Designing a minibinder against a gammaproteobacterial DUF192 domain-containing protein

A protein surface crowded with arginines poses a mixed chemical problem. Each arginine ends in a positive charge but reaches it through a hydrocarbon stem, so it can meet a partner through a salt bridge or through nonpolar contact. On this DUF192 domain-containing protein from Gammaproteobacteria, arginines from a helix and several loops surrounded a short strand with exposed backbone groups, and acidic residues lay among them.

The target sequence was: MREGLVELRSINEEAITLPVRIAETAIQRRSGFQDVCPELMRHWSILFMFERDVTAEFHMRRVAEALDIAFVGADGRILDVQNMQPASTTGGSRRYTTKGSFRYALEASAGRLRKIALRPGDWRFERLSTLAP

The starting minibinder, 73 residues long, was: MFNFNIKMSESNGEKTAFFEVTDENGRVAAQILIFLKDGKPDEVNLTVYKDYGLSPETIDEFVKKAKEIVKKQ

This is the structural model for those sequences.
């Protein structure tokens, strides 16, 4: 996965820059946080990028700790924010999705998105930049 | 007309079949991930590209076809 920065802007014009690992291929998106140790999960954020608008389902198979996920439209609006529990606590078959289509999904360890009060209507994605190799 | 392109994988004892459903130009309309249990289709996860406007009935047919292909593997 490439590394990048997501610039978020609040309705109060506050700005936050969040470091992300970018999942932009089908293989990278399927991997996500799978088989990542808890210590790395707590430091990483993953931005799922689709080349076109999708509806999609997320799972927590082989993900060690709970995650928050934000679904983001092509225009950068945050459409929905959910908490996802490890498969070991839910019996393994829970699928997570949102109503409507989206372009991006941002995953981080549970609580991290809440610490910046990332909510529909309060924040938007303003810019995504990649860190050059 | 849509083509079904399968890749089988295994990681940490978990077997999956991944399908890309493509149009005649190779553009992806849907992706279907099938988790296998005892060699049989178990759980299915979908990604559907909005720009094709696929009906629920067409998506169901895609899933049924993918499961049939897996059973022949």
């Amino acid at each position: 996965m490439r590394e990048g920065l997501v610039e978020l802007r609040s309705i109060n014009e506050e700005a936050i820059t969040l470091p992300v690992r970018i999942a932009e291929t089908a293989i990278q998106r399927r991997s996500g946080f799978q088989d990542v140790c808890p210590e790395l999960m707590r430091h990483w954020s993953i931005l799922f990028m689709f080349e076109r608008d999708v509806t999609a389902e997320f799972h927590m198979r082989r993900v060690a700790e709970a995650l928050d996920i934000a679904f983001v439209g092509a225009d950068g609006r945050i459409l929905d924010v959910q908490n996802m529990q490890p498969a070991s606590t839910t019996g393994g078959s829970r699928r997570y999705t949102t109503k409507g289509s989206f372009r991006y999904a941002l995953e981080a360890s549970a609580g991290r998105l809440r610490k910046i009060a990332l909510r529909p209507g309060d924040w938007r994605f303003e810019r995504l930049s990649t860190l050059a190799p | 007309m849509f083509n079904f392109n399968i890749k089988m994988s295994e990681s940490n004892g978990e077997k999956t079949a991944f399908f890309e459903v493509t149009d005649e130009n190779g553009r992806v309309a849907a992706q279907i991930l099938i988790f296998l249990k005892d060699g049989k289709p178990d759980e299915v996860n979908l990604t559907v590209y909005k720009d094709y406007g696929l009906s629920p009935e067409t998506i169901d047919e895609f899933v049924k076809k993918a499961k049939e292909i897996v059973k022949k593997q």

All structures and outcomes described here were computed predictions, and none was tested in the laboratory.

In the starting model, the binder's fourth strand paired with the target's strand, with backbone hydrogen bonds joining binder L46 to target E57 and binder V48 to target T55. Binder F18 lay against the target's helix, while binder E14, F35 and E43 gathered around target R61. Each candidate was made from, and compared with, the best design up to that point, called the reference. Substitutions always refer to the binder.

The first candidate combined R27E, in a loop, with V44P, in the fourth strand, and was predicted to be strongly deleterious. Binder R27 had rested against target R52 despite their like charges, whereas glutamate only grazed it. Position 44 kept its backbone hydrogen bond to target R95, but neighbouring binder E43 lost target R61 and S93, and binder D42 took up a salt bridge to R61. Proline may have distorted the strand, although the effects of the two substitutions could not be separated.

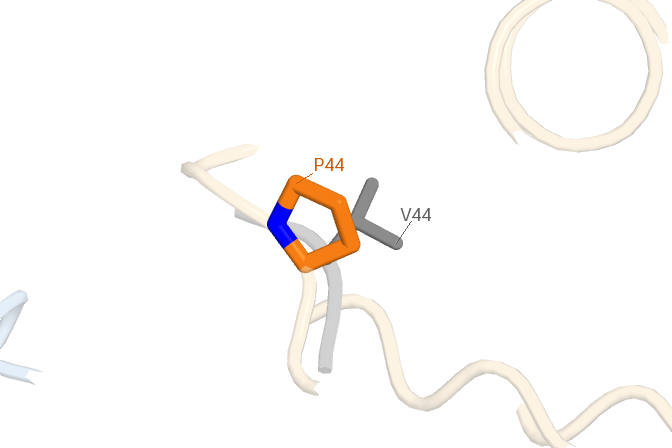
V44P is shown with the old side chain in gray and the new one in orange; target residues, blue in the close-ups, were too distant to draw here. These views use one predicted model apiece and draw its polar contacts as dashes; the text follows the consensus of the predictions, so the two can differ.

E14D, in the second strand, was predicted to diminish binding. Aspartate formed salt bridges with target R61 and R62, just as the longer glutamate had, so the contacts offered no clear explanation.

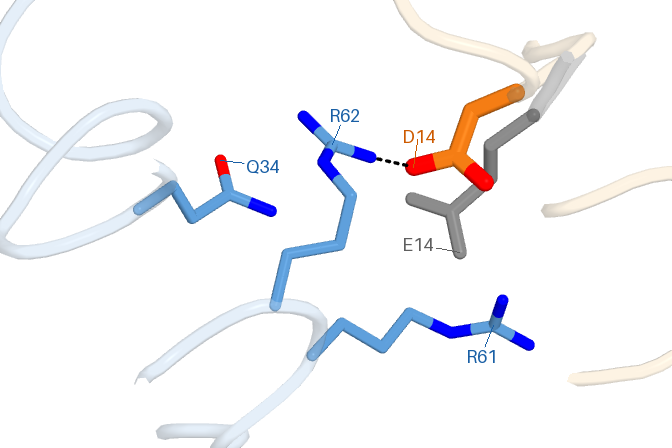
E14D is shown with target Q34, R61 and R62.

With L46V, in the fourth strand, predicted affinity was lower. The backbone hydrogen bonding to target E57 disappeared, leaving valine only loosely beside target T55, A56 and E57. Valine generally suits strands, but its shorter, branched side chain may have shifted this one. A side-chain change can cost a bond that the side chain never made itself.

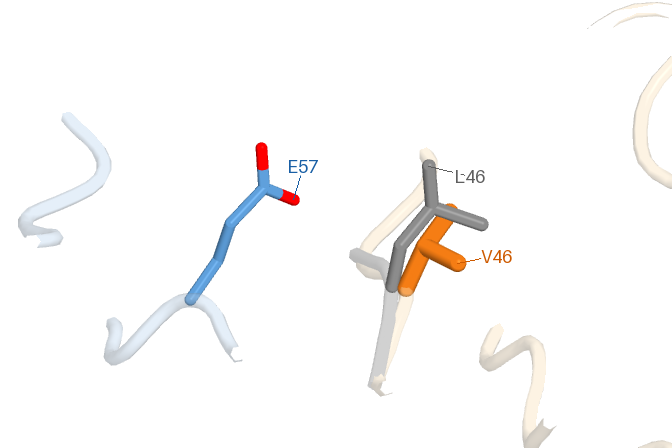
L46V is shown beside target E57.

Q31R, in the third strand, was predicted to be neutral and was not retained. Glutamine had only skimmed target A26 and R29. Arginine settled against A26 and formed a salt bridge with target E51, but it also brought positive charge near R29, so gain and penalty may have cancelled.

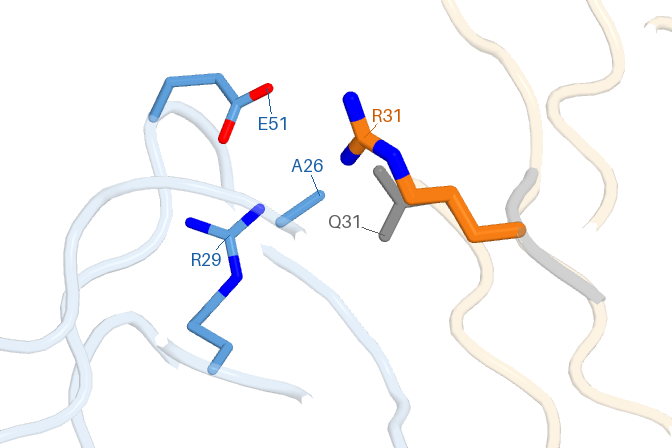
Q31R is shown with target A26, R29 and E51.

The fourth-strand pair D42H and E43D was predicted to be damaging. Position 42 stayed at the fringe of target R61. At position 43, aspartate preserved the salt bridge to R61 but lost glutamate's contact with target S93. Shorter reach was a plausible cost, as was the removal of a negative charge at position 42.

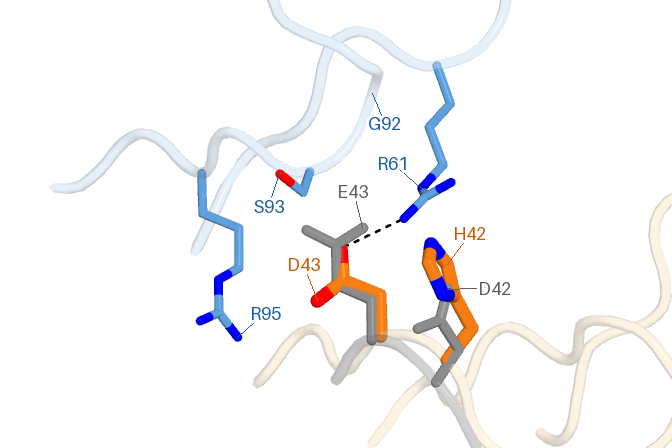
E43D and D42H are shown with target R61, G92, S93 and R95.

S11D in the first strand, together with F35L in the third, was predicted to diminish binding. Serine had made little contact, whereas aspartate gained a salt bridge to target R62 while sitting near the like-charged target D35. Binder F35 had covered target H59 and R61, but leucine reached only R61. Either the repulsion or the loss of the ring could have been responsible.

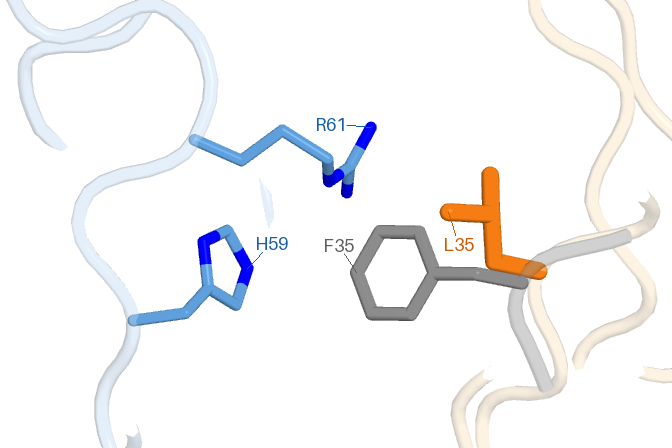
F35L is shown with target H59 and R61.

The candidate carrying R27F and E43D had lower predicted affinity. Phenylalanine gave up the contact with target R52 and found no lasting replacement. Binder D43 formed salt bridges with target R61 and R95 but again left target S93. The added charge pairing apparently did not cover the losses.

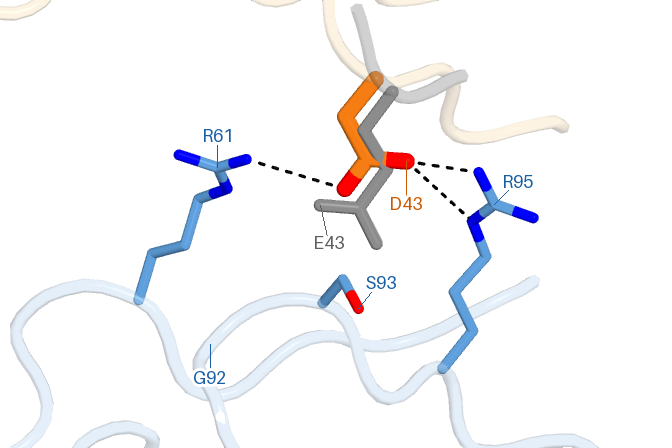
E43D is shown among target R61, G92, S93 and R95.

E43L and Y49I, toward opposite ends of the fourth strand, were together predicted to be deleterious. Leucine lay against target H59, R61, S93 and R95 but could not form glutamate's salt bridge. Binder Y49 had hydrogen-bonded to target E51 and spread across E51, R52 and V54, of which isoleucine retained only R52. Each substitution removed a polar interaction, and either might have mattered.

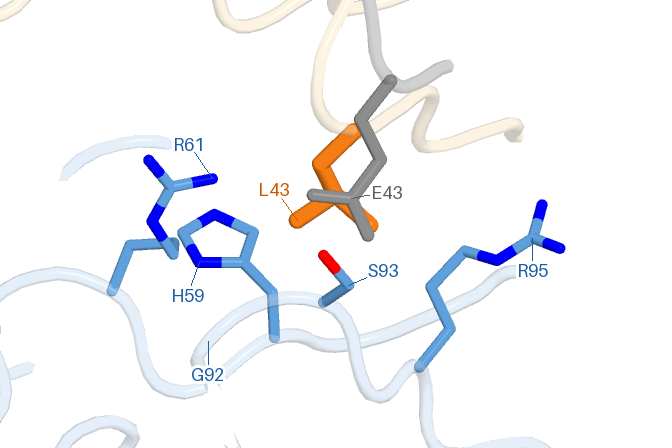
E43L is shown with target H59, R61, G92, S93 and R95.

F35R was predicted to be severely damaging. Arginine hydrogen-bonded to target H59 in place of the ring's close packing, and it put a positive charge against target R61. Binder E43 also lost its salt bridge to R61, and binder L46 lost some hydrogen bonding to target E57. The added charge probably unsettled the surrounding interface.

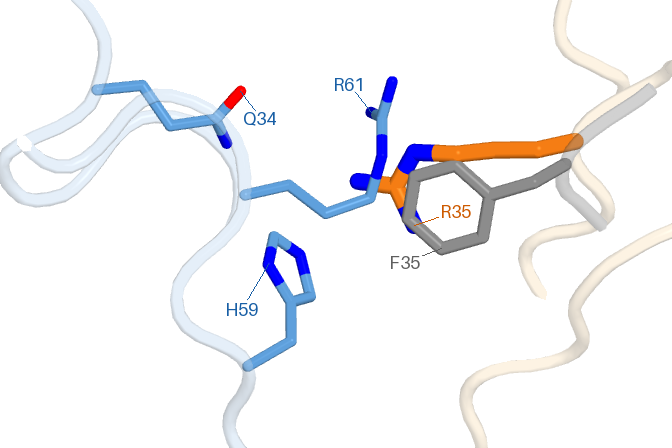
F35R is shown with target Q34, H59 and R61.

For F18R, in the second strand, predicted affinity was much lower. Phenylalanine had rested on target A26 and R30, whereas arginine merely brushed target I27. An alanine methyl group and an arginine stem make a reasonable seat for an aromatic ring, and probably a poor one for another positive charge.

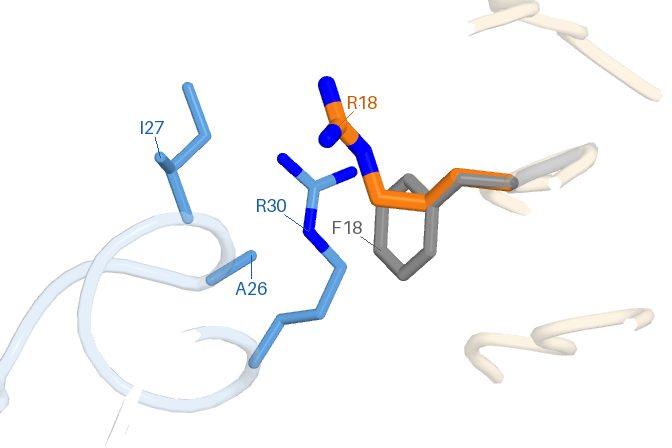
F18R is shown with target A26, I27 and R30.

R27W was predicted to be deleterious. Like phenylalanine before it, tryptophan lost target R52 and made no persistent contact elsewhere. Because this substitution came alone, it suggested that the flexible arginine was contributing something despite the nearby like charge.

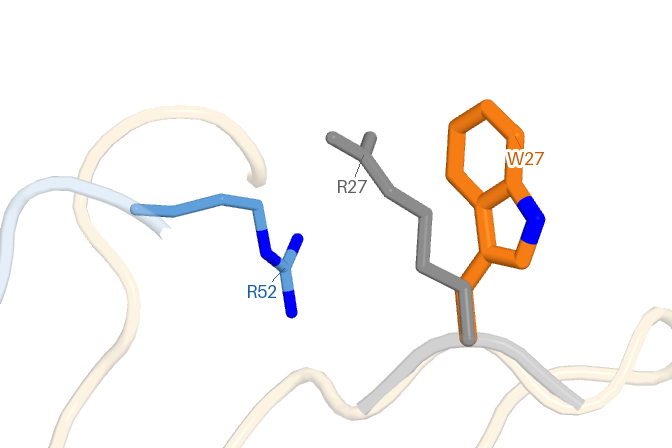
R27W is shown beside target R52.

Combining E43V with Y49L was predicted to diminish binding greatly. The substitutions removed the carboxylate that had paired with target R61 and the tyrosine that had spanned target E51, R52 and V54. This candidate could not be placed reliably on the target, so there were no new contacts to interpret.

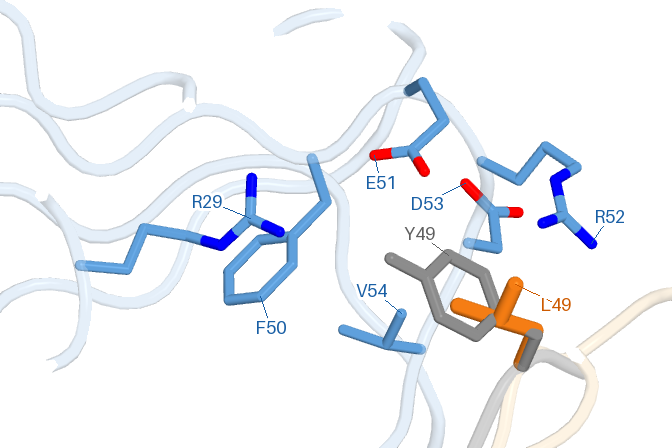
Y49L is laid onto the reference's pose, with target R29, F50, E51, R52, D53 and V54.

R27K with V44Q was predicted to be tolerated, leaving the reference unchanged. Lysine leaned on target R52 as arginine had, and glutamine preserved the backbone hydrogen bond to target R95. Among the residues tried at position 27, only the long, flexible basic ones held R52 closely, which charge alone would not have suggested.

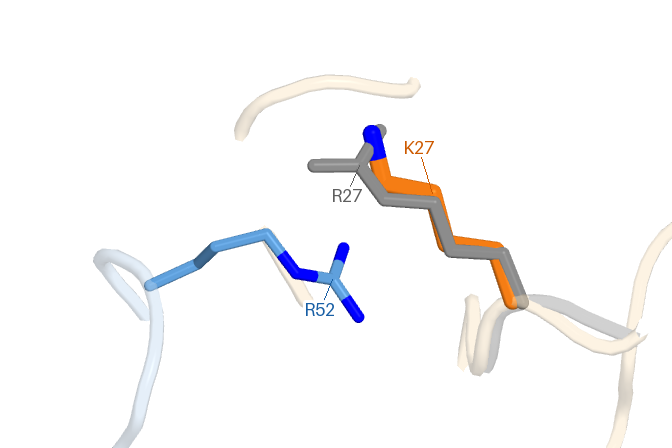
R27K is shown beside target R52.

L33D, in the third strand, was predicted to boost binding. Leucine had sat at the edge of target R30 and H59, whereas aspartate pressed against R30 and formed a salt bridge with it. Elsewhere, binder E43 gained a salt bridge to target R95, and binder N45 a hydrogen bond to the backbone of target E57. Giving R30 a counter-charge was the likely source of the gain. This candidate became the reference.

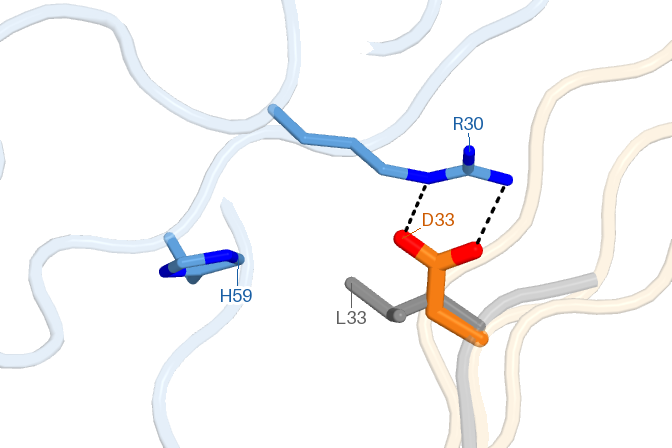
L33D is shown with target R30 and H59.

On that reference, D33Q gave lower predicted affinity. Glutamine lost the salt bridge and made only glancing contact with target R30 and H59, much as leucine had. Polarity alone therefore seemed insufficient, which supported a role for the negative charge. Binder D33 stayed.

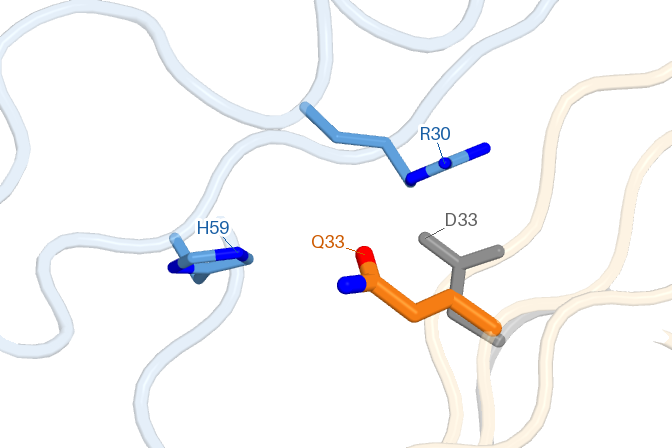
D33Q is shown with target R30 and H59.

F35D with L46G was predicted to be strongly deleterious. The new aspartate formed a salt bridge with target R61 but surrendered the ring's packing against H59 and R61. Glycine, like valine earlier, lost the backbone pairing with target E57, perhaps because its flexibility loosened the strand. Neither substitution could be blamed alone, but a new salt bridge did not rescue the pair.

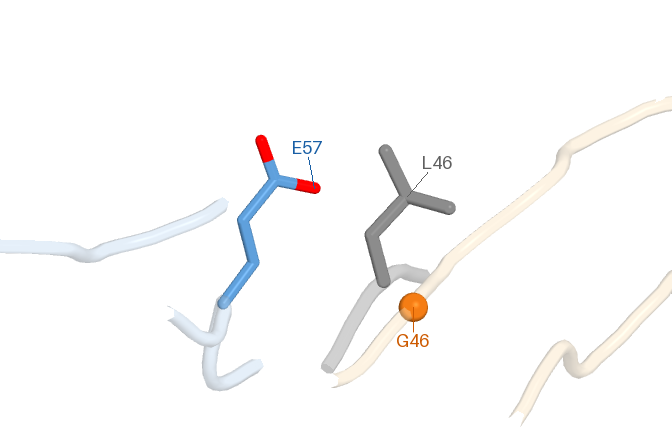
L46G is shown beside target E57.

Q31E, together with the loop substitution Y52A, was predicted to be advantageous. Where glutamine had hardly engaged the target's helix, glutamate formed salt bridges with target R29 and R30 and lay along R30. Binder Y52 had only grazed target R52, and alanine made no regular contact. Some packing was lost elsewhere, including that of binder T47 against target F50. The salt bridges offered the more obvious explanation, but neither substitution was tested alone. Both joined D33 in the new reference.

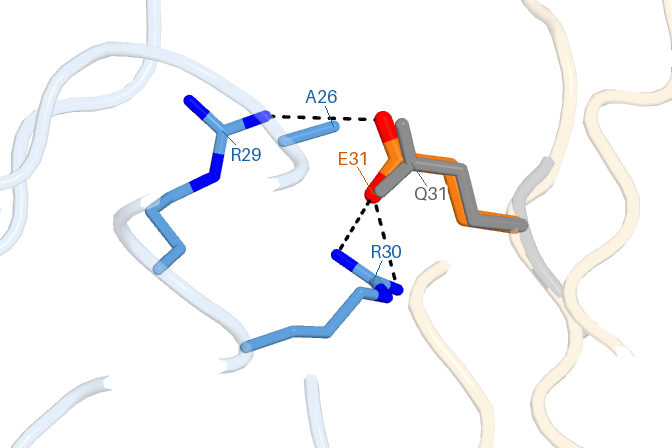
Q31E is shown with target A26, R29 and R30.

E14D, repeated in this background, was predicted to be neutral and was not carried forward. The salt bridges to target R61 and R62 persisted, while close packing moved from R61 to R62. The same substitution had been unfavourable in the starting design, so its effect may have depended on the surrounding sequence.

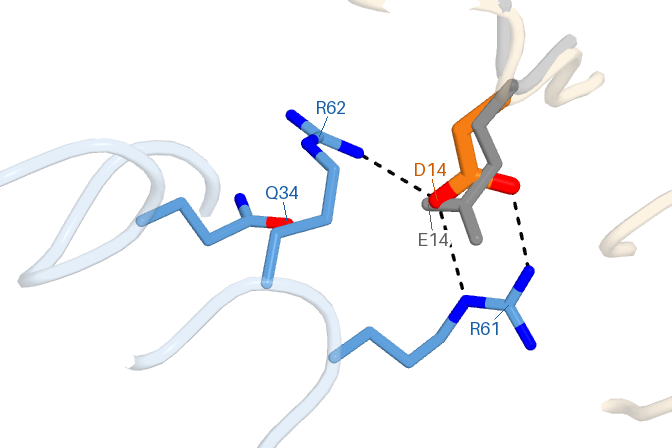
E14D is shown among target Q34, R61 and R62.

T47F, in the fourth strand, was predicted to be highly damaging. Threonine had fitted against target V54 and A56. Phenylalanine kept A56 and reached target R29 and F50, but both it and binder Y49 lost target V54. The ring was probably too bulky for the space beside the paired strands, and the reference stood.

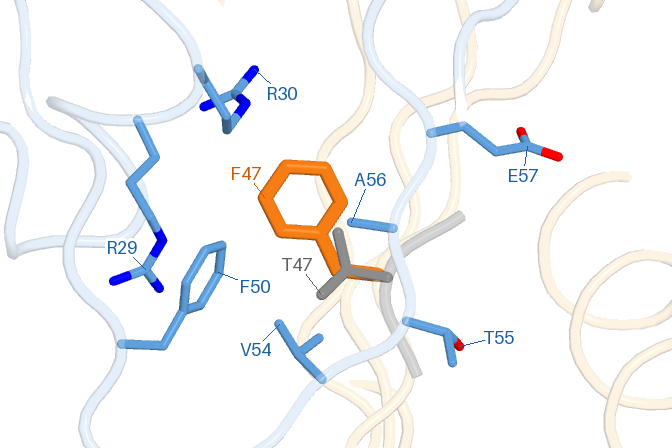
T47F is shown with target R29, R30, F50, V54, T55, A56 and E57.

The best design overall carried Q31E, L33D and Y52A. Its predicted affinity was higher than that of the starting design, and its interface was modelled with confidence.

Its sequence was: MFNFNIKMSESNGEKTAFFEVTDENGRVAAEIDIFLKDGKPDEVNLTVYKDAGLSPETIDEFVKKAKEIVKKQ

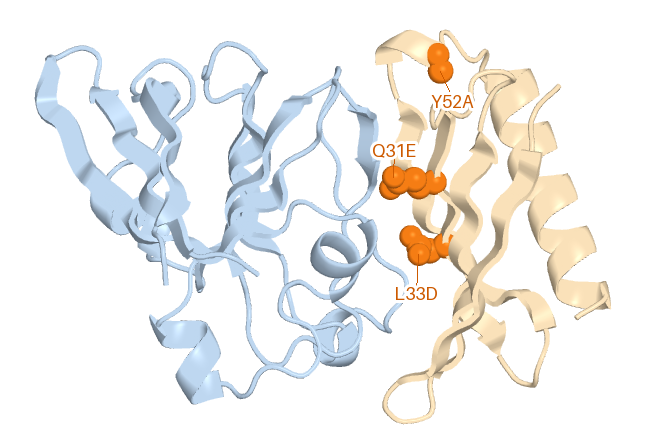
The whole final complex is shown with the target in pale blue, the binder in pale orange and the side chains changed by Q31E, L33D and Y52A as orange spheres.

Taken together, the predictions favoured a binder that paired its fourth strand with the target's backbone and met the surrounding arginines with acids. Along that strand, they favoured leucine at 46 and a compact threonine at 47, with V48 continuing the pairing and Y49 covering target R52 and V54. Among the binder's acids, the clearest case was D33 facing target R30. Binder E31 facing target R29 and R30, and binder E43 facing target R61 and R95, were supported only by paired substitutions. At position 14, opposite target R61 and R62, glutamate did at least as well as aspartate.

The predictions also favoured phenylalanine at binder position 18, against target A26 and R30, and at 35, against target H59 and R61, along with arginine or lysine at 27 beside target R52. They disfavoured positive charge in place of either phenylalanine, aromatic bulk at 27 or 47, and smaller residues at 46. With less certainty, they also argued against proline at 44 and against exchanging both binder E43 and Y49 for aliphatic side chains.